Q: How does a nanobody cover the exposed hydrophobic side chains of a β-sheet while satisfying the charged and polar groups among them? That is the problem posed by small ribosomal subunit protein bS6 from Planctomycetota.

The target is: MTVYEGMFILDSTKYSRDPDTVTGQLNDLVTEHGGTVLVSQLWDERKLAYPINGQRKGSYWLIYFSIDGTKLAALERQCELNENVLRRLILKIDPRLAEPLVQHAQAGNSSPKPAQTTVEK

The starting nanobody is: EVQLLESGGGLVQPGGSLRLSCAASGFTLSNYAISWVRQAPGKGPEWVSGILDGLGAIYYARSVEGRFTISRDNSKNTLYLQMNSLRAEDTAVYYCAKSGSISVPFDLKYFDHRGQGTLVTVSS

The predicted pose of the binder on its target:
């Protein structure tokens, strides 16, 4: 069992219409593959640096989870099939960083944000 | 083995431009949050810019916004920093750093790798 950090860009319209269903699907993907959800929360809502599937805005959902690493490819494949997920990135977390990062997320629901500039060009 | 190699530093006059490169090996740039960090002589490290390539997001420190542009070439697994309108206070060693986290990409505590850096000197 290894700890992972997942960042998911969700379709903001679909997320806003039914947030519990959209985010529940992500949590279910983890548990259906034998994993455990440690944190599942909104990270931020913002304009995308460039359009994804015609969308210019996204809801960024953060999940810390533990899972057998051999299950990760199947989990990622199911994320690709989910129309609510515009993009995802799943990162294996160094075991020394797992607890501090999980605690940091649990203590606050928003990330620090520097000034942001669009990359349109 | 994860490696980051910066190049492109040098001496430039105020108002000038420079482009830095960061060649990455041992990992795929688009899977991680990658940042440019600078350290001026006698000062602590200062985060400059970062990219969450897999999530399509780019960030800048307020001190460089509008003057610096971060970009990448995924076919070369290389990160770039275009620095325009350079000022004396931009003088520093610039290095790229790989974050061990996407959600907390700007805290040095969570960077897991960095390069040796390239010196940028802005002087008359």
């Amino acid at each position: 069992m290894t700890v992972y950090e997942g960042m998911f860009i969700l379709d903001s319209t679909k997320y806003s219409r039914d947030p519990d269903t959209v985010t529940g699907q992500l949590n279910d993907l983890v548990t259906e593959h034998g994993g455990t959800v440690l944190v599942s929360q909104l990270w931020d809502e913002r304009k995308l640096a460039y359009p994804i599937n015609g969308q210019r805005k996204g809801s960024y959902w953060l999940i810390y989870f533990s899972i057998d690493g051999t299950k990760l490819a199947a989990l990622e494949r199911q994320c690709e099939l989910n129309e609510n997920v515009l993009r995802r990135l799943i990162l294996k977390i160094d075991p020394r960083l797992a607890e501090p990062l999980v605690q940091h997320a649990q203590a606050g629901n928003s990330s620090p944000k520097p000034a942001q500039t669009t990359v349109e060009k | 083995e994860v490696q980051l190699l910066e190049s492109g530093g040098g001496l430039v006059q105020p108002g000038g431009s420079l482009r830095l490169s960061c060649a990455a090996s041992g990992f795929t740039l688009s899977n991680y949050a990658i940042s440019w960090v600078r350290q001026a002589p006698g000062k602590g490290p200062e985060w400059v810019s970062g990219i969450l390539d897999g999530l399509g997001a780019i960030y800048y420190a307020r001190s460089v916004e509008g003057r610096f542009t971060i970009s990448r070439d995924n076919s070369k697994n290389t990160l770039y920093l275009q620095m325009n309108s350079l000022r004396a206070e931009d003088t520093a060693v610039y290095y790229c750093a790989k974050s061990g986290s996407i959600s907390v990409p700007f805290d040095l505590k969570y960077f897991d790798h960095r390069g040796q850096g390239t010196l940028v000197t802005v002087s008359s």

A: It needs a fit in both shape and chemistry. All structures and binding effects here are predicted rather than measured. Each trial is compared with the template, the best design so far. Numbering is sequential along each chain and follows no antibody scheme.

Q: What does Y110D do in the binder's CDR3?

A: It underperforms the template in silico by a wide margin. Tyr110 rests against the target's helical Pro100 and Leu101, while the variant has no reliable placement. A short, charged aspartate is probably a poor cover for that nonpolar patch.

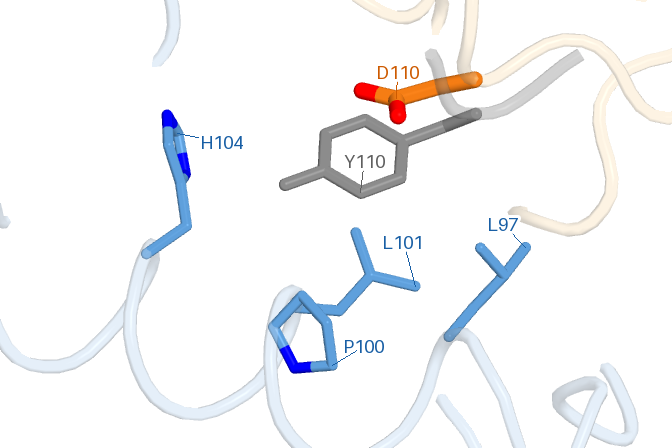
Y110D is overlaid on the template's pose near target Pro100 and Leu101, with the old side chain gray, the new one orange and target residues blue. Here and below, any dashes link polar atoms that lie close in one sampled model; the discussion ignores those that don't recur across predictions.

Q: And L55P in CDR2 together with Y110P?

A: The pair underperforms heavily in silico, with no dependable binding arrangement. The template's Leu55 meets target Ile9 and Tyr60, so two hydrophobic contacts are altered at once. Proline also restricts the backbone, but neither change can be blamed alone.

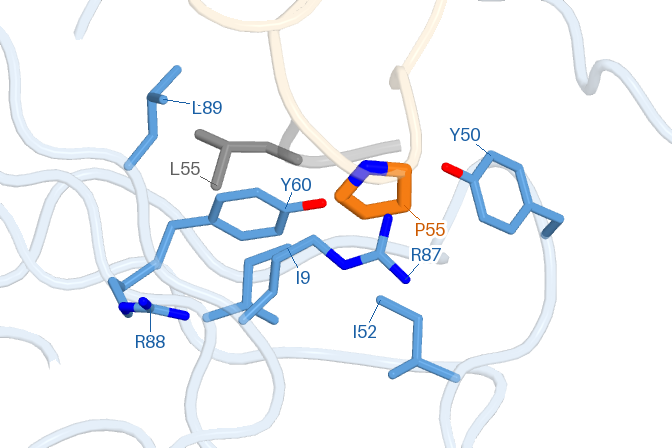
L55P is overlaid on the template's pose near target Ile9 and Tyr60.

Q: What about I102L in CDR3?

A: It roughly ties in silico, so isoleucine stays. Both isomers lie against target Met7, Leu89 and Leu91 and hydrogen-bond to Glu5 through the backbone. Either seems to suit this hydrophobic stretch of sheet.

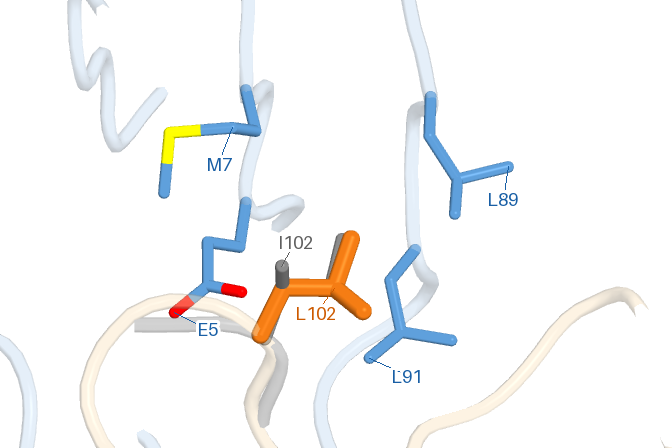
I102L is shown with target Glu5, Met7, Leu89 and Leu91.

Q: How does N31M in CDR1 fare?

A: It is about level with the template in silico and is not kept. Asn31 only grazes target Leu89 and Leu91, and methionine finds no lasting partner. Elsewhere, binder Glu65 gains contact with target Gln116, and binder Pro105 with target Pro112, without evident benefit.

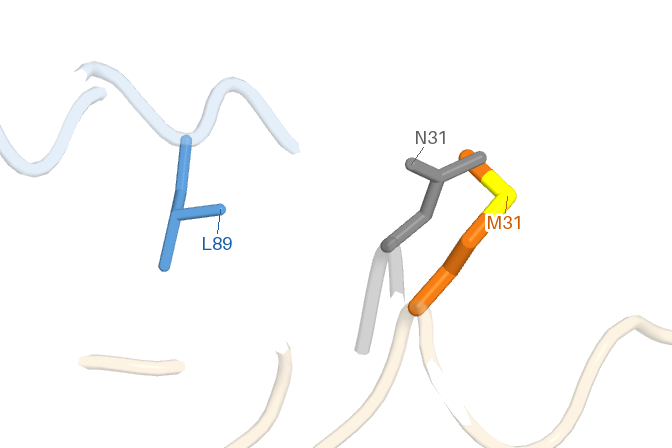
N31M is shown beside target Leu89.

Q: What happens with S101E in CDR3?

A: In silico it underperforms severely. Ser101 hydrogen-bonds to target Glu5 and touches target Leu101, whereas the variant cannot be placed with confidence. A longer, negative side chain would plausibly repel the carboxylate that serine pairs with.

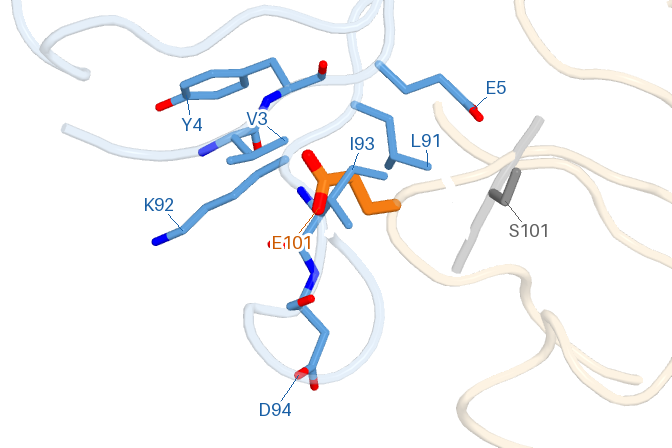
S101E is overlaid on the template's pose near target Glu5, Leu91 and Ile93.

Q: And L55F in CDR2?

A: The result in silico is essentially a draw, and leucine remains. Phenylalanine keeps the contacts with target Ile9 and Tyr60 and also reaches Met7 and Arg87. Touching more of the sheet does not necessarily improve predicted binding.

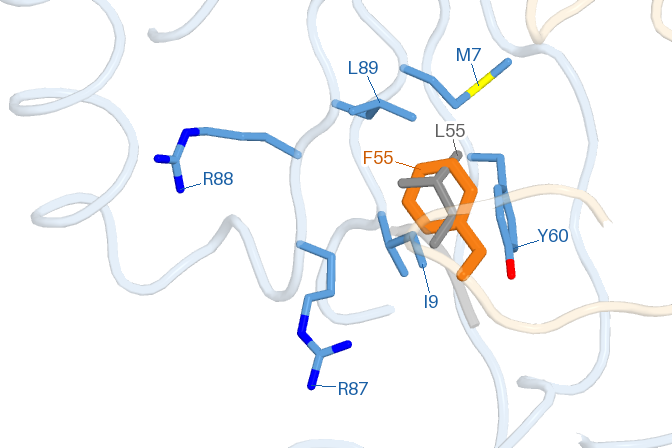
L55F is shown with target Met7, Ile9, Tyr60 and Arg87.

Q: What does S103L do in CDR3?

A: It greatly underperforms in silico. Ser103 sits against target Trp43 and Leu62, with backbone hydrogen bonds to Glu5 and Trp43 and hydroxyl bonds to Glu5 and Tyr64. Leucine has no hydroxyl, which may explain why no convincing complex emerges.

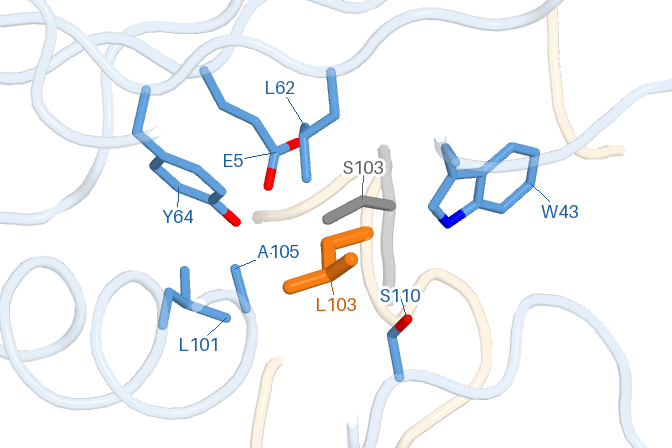
S103L is shown among target Glu5, Trp43, Leu62 and Tyr64.

Q: And S103K at the same position?

A: This also underperforms by a large margin in silico, leaving the binder's placement uncertain. Lysine could in principle pair with target Glu5, but its amine probably lies too far from the backbone to reproduce serine's short links to Glu5 and Tyr64.

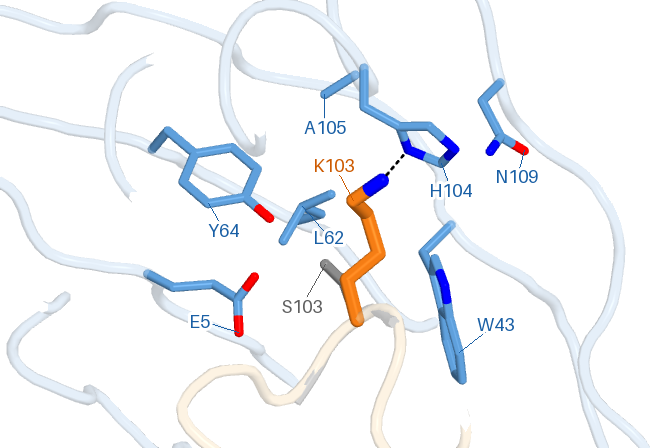
S103K is shown among target Glu5, Trp43, Leu62 and Tyr64.

Q: What comes of L52I in CDR2 with V104R in CDR3?

A: Together they outperform the template in silico, and both are carried forward. Arg104 keeps valine's contacts with the target's helical Leu101 and His104 and adds a hydrogen bond to that histidine. Ile52 brushes target Leu89, where leucine had no stable contact, and binder Tyr59 loses target Pro114. Arginine's nonpolar stem and polar tip may suit the helix, though the trial does not separate the changes.

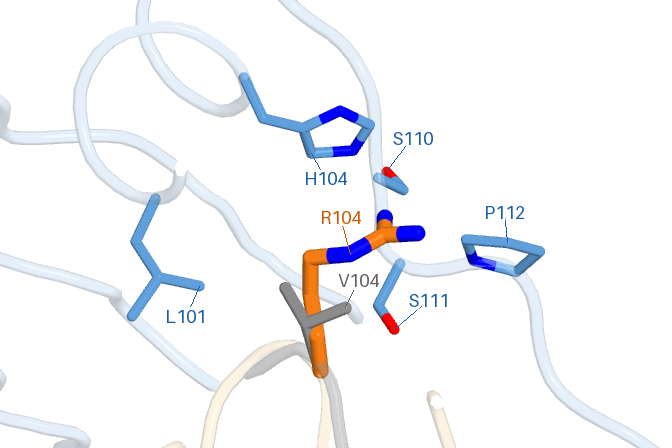
V104R is shown with target Leu101, His104 and Pro112.

Q: How about S101H with R104A, both in CDR3?

A: That combination underperforms the new template in silico. His101 still touches target Glu5 and Leu101 but lacks serine's hydrogen bond. Ala104 gives up target Leu101 and His104 and merely skims Ser111. Binder Tyr59 gains a bond to target Asp44 and contact with Pro112, while binder Ser103 shifts its packing from target Trp43 to Tyr64. The lost hydrogen bonds may outweigh those gains, and either change could be responsible.

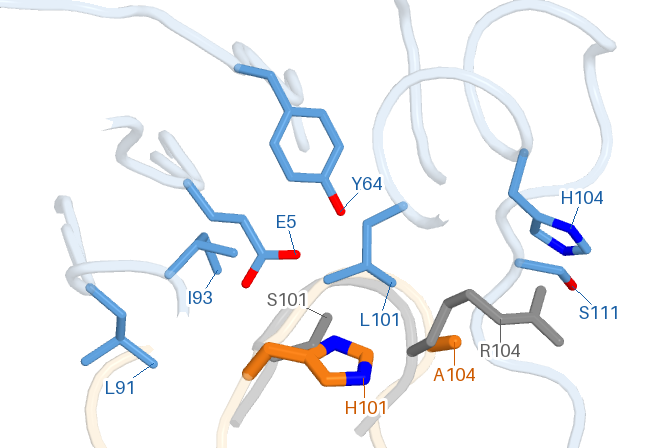
S101H and R104A are shown with target Glu5, Leu101, His104 and Ser111.

Q: What does I58S do in CDR2?

A: It underperforms in silico. Ile58 has only a glancing contact with target Arg46, and serine has similarly faint ones with Thr118 and Glu120. The binder shifts, and its Leu55 loses target Leu89. The direct contacts explain little, but isoleucine may help position the loop.

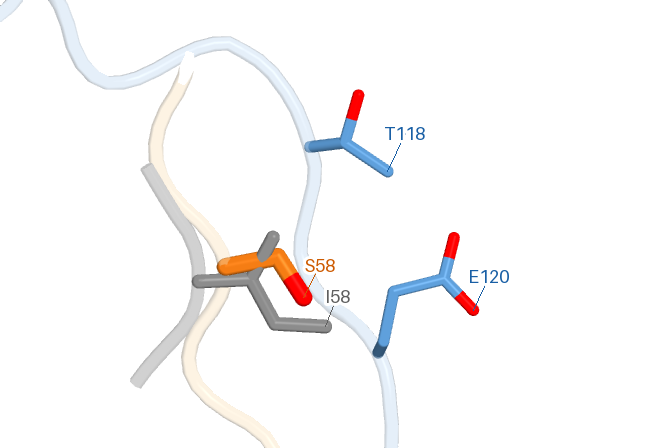
I58S is shown near target Thr118 and Glu120, with the old binder overlaid on the new pose.

Q: How does I102L fare on the current template?

A: This time it outperforms in silico and joins the template. The backbone bond to target Glu5 and the contacts with Met7, Leu89 and Leu91 are unchanged, so they do not explain the gain. Since the same change tied earlier, its value may depend on the binder's Ile52, Arg104 or both.

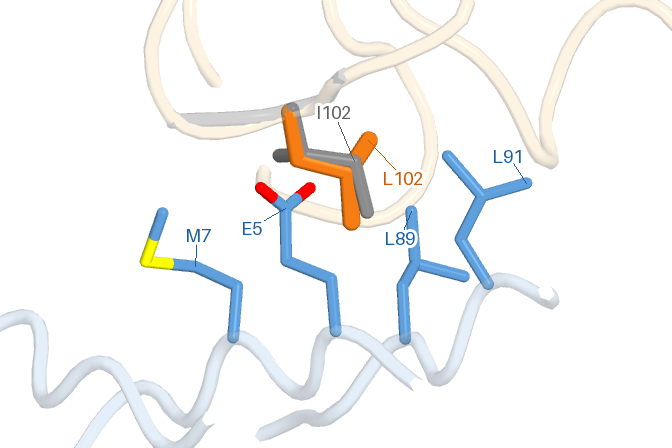
I102L is shown in this template beside target Glu5, Met7, Leu89 and Leu91.

Q: What about A57F and Y59W together in CDR2?

A: They roughly match the template in silico and are not adopted. Ala57 scarcely reaches target Ala49, whereas phenylalanine lies against Trp43, Arg46 and Tyr60. Binder Tyr59 touches and hydrogen-bonds to target Arg46, and tryptophan trades that for contact with Trp43. Added packing and the lost bond may cancel.

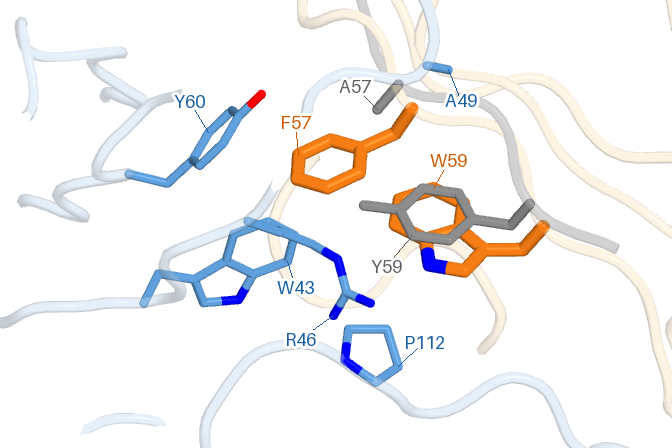
A57F and Y59W are shown with target Trp43, Arg46, Ala49 and Tyr60.

Q: And S103N in CDR3?

A: It underperforms sharply in silico. Asparagine retains the backbone bond to target Glu5 and the contact with Leu62, and its side chain bonds to Trp43 and Tyr64. Gone are serine's side-chain bond to Glu5 and its backbone bond and packing with Trp43. Polarity alone seems insufficient without serine's geometry.

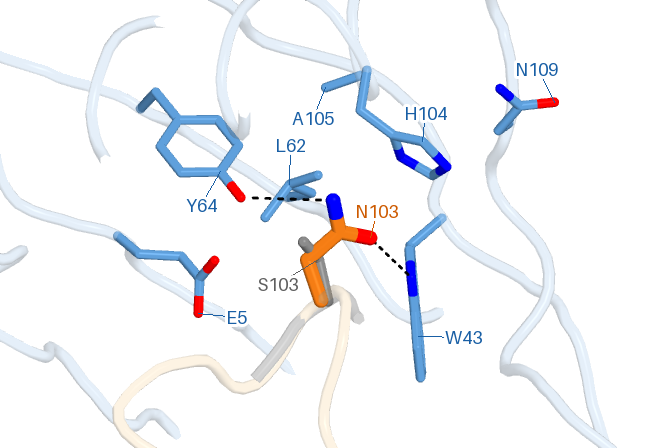
S103N is shown among target Glu5, Trp43, Leu62 and Tyr64.

Q: What happens when S103F comes with P105A in the same loop?

A: The variant underperforms in silico. Phe103 keeps the backbone bond to target Glu5 and spreads beyond Trp43 and Leu62 to His104, Ala105 and Asn109, but loses serine's other hydrogen bonds. Binder Ala105 lacks proline's contact with target Pro112, and binder Arg104 loses its bond to target His104. The effects cannot be separated, though the accommodation of a ring suggests that bulk alone does not explain the losses at position 103.

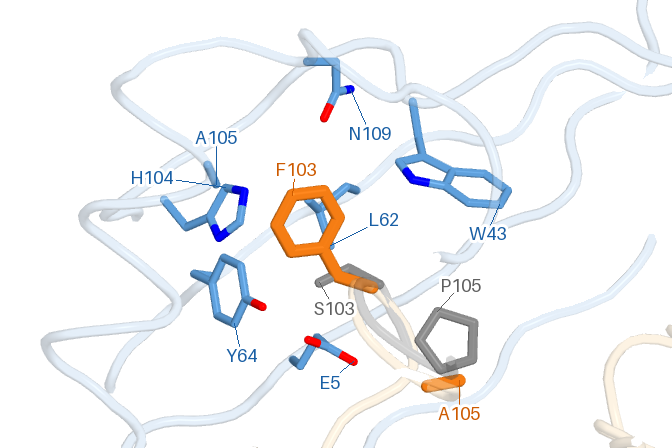
S103F and P105A are shown with target Glu5, Trp43, Leu62 and His104.

Q: How does I58W in CDR2 do alongside S101K in CDR3?

A: In silico the pair underperforms drastically, with no trustworthy pose. In the template, Ile58 rests on target Ala49 and binder Ser101 bonds to target Glu5. Lysine may be too long for that bond despite its complementary charge, or tryptophan may crowd the target's loop.

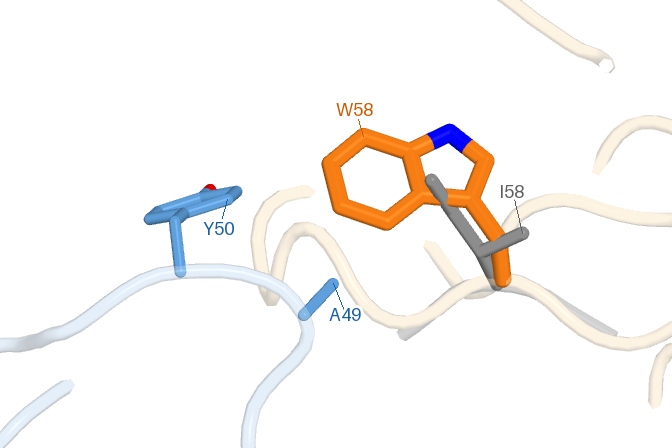
I58W is overlaid on the template's pose near target Ala49 and Tyr50.

Q: What does P105F do in CDR3?

A: It outperforms by a wide margin in silico and becomes the template. Phenylalanine keeps proline's contact with target Pro112 and adds Trp43. In CDR2, Leu55, Ala57 and Tyr59 gain contacts with target Arg87, Tyr60 and Trp43 respectively, although Tyr59 loses its hydrogen bond to target Arg46. Covering the tryptophan with another aromatic ring plausibly helps both loops settle.

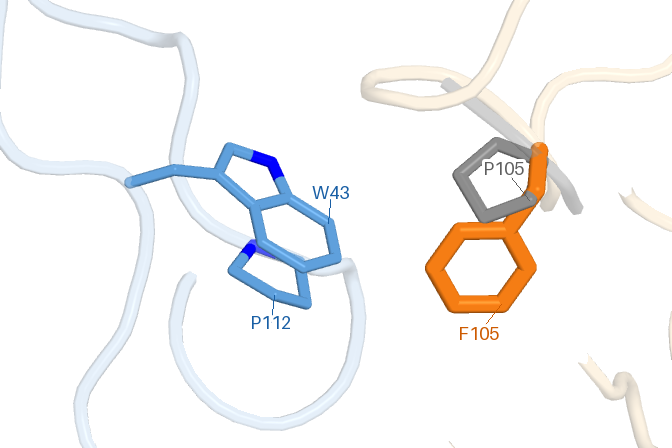
P105F is shown with target Trp43 and Pro112.

Q: Which design is best overall?

A: The one carrying L52I, I102L, V104R and P105F. It far outperforms the starting nanobody in silico, and its interface is predicted with confidence.

Its sequence is: EVQLLESGGGLVQPGGSLRLSCAASGFTLSNYAISWVRQAPGKGPEWVSGIIDGLGAIYYARSVEGRFTISRDNSKNTLYLQMNSLRAEDTAVYYCAKSGSLSRFFDLKYFDHRGQGTLVTVSS

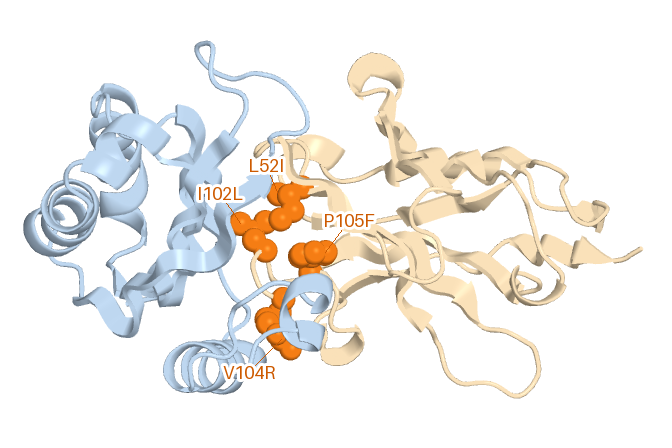
The whole final complex has the target in pale blue and the binder in pale orange, with side chains that differ from the start as orange spheres.

Q: So what does this target want from a binder?

A: The predictions favor a CDR3 that surrounds target Glu5 with hydrogen bonds and covers the nonpolar surface nearby. Serines at 101 and 103 supply the hydroxyls, and leucine between them lies on target Met7, Leu89 and Leu91. An aromatic ring at binder position 105 suits target Trp43 and Pro112. Along the target's helix, binder Tyr110 covers Leu97 and Leu101, while binder Arg104, favored together with Ile52, bonds to target His104.

CDR2 extends the modelled interface with a hydrophobic side chain at 55, isoleucine at 58 and backbone bonds to target Arg46, Ala49, Tyr50 and Tyr60. Extra aromatic bulk at binder positions 55, 57 and 59 brings no clear gain. The predictions argue against replacing either serine, even with a charge opposite to that of target Glu5, shrinking Ile58 to serine, exchanging Tyr110 for aspartate, or placing prolines at 55 and 110 together.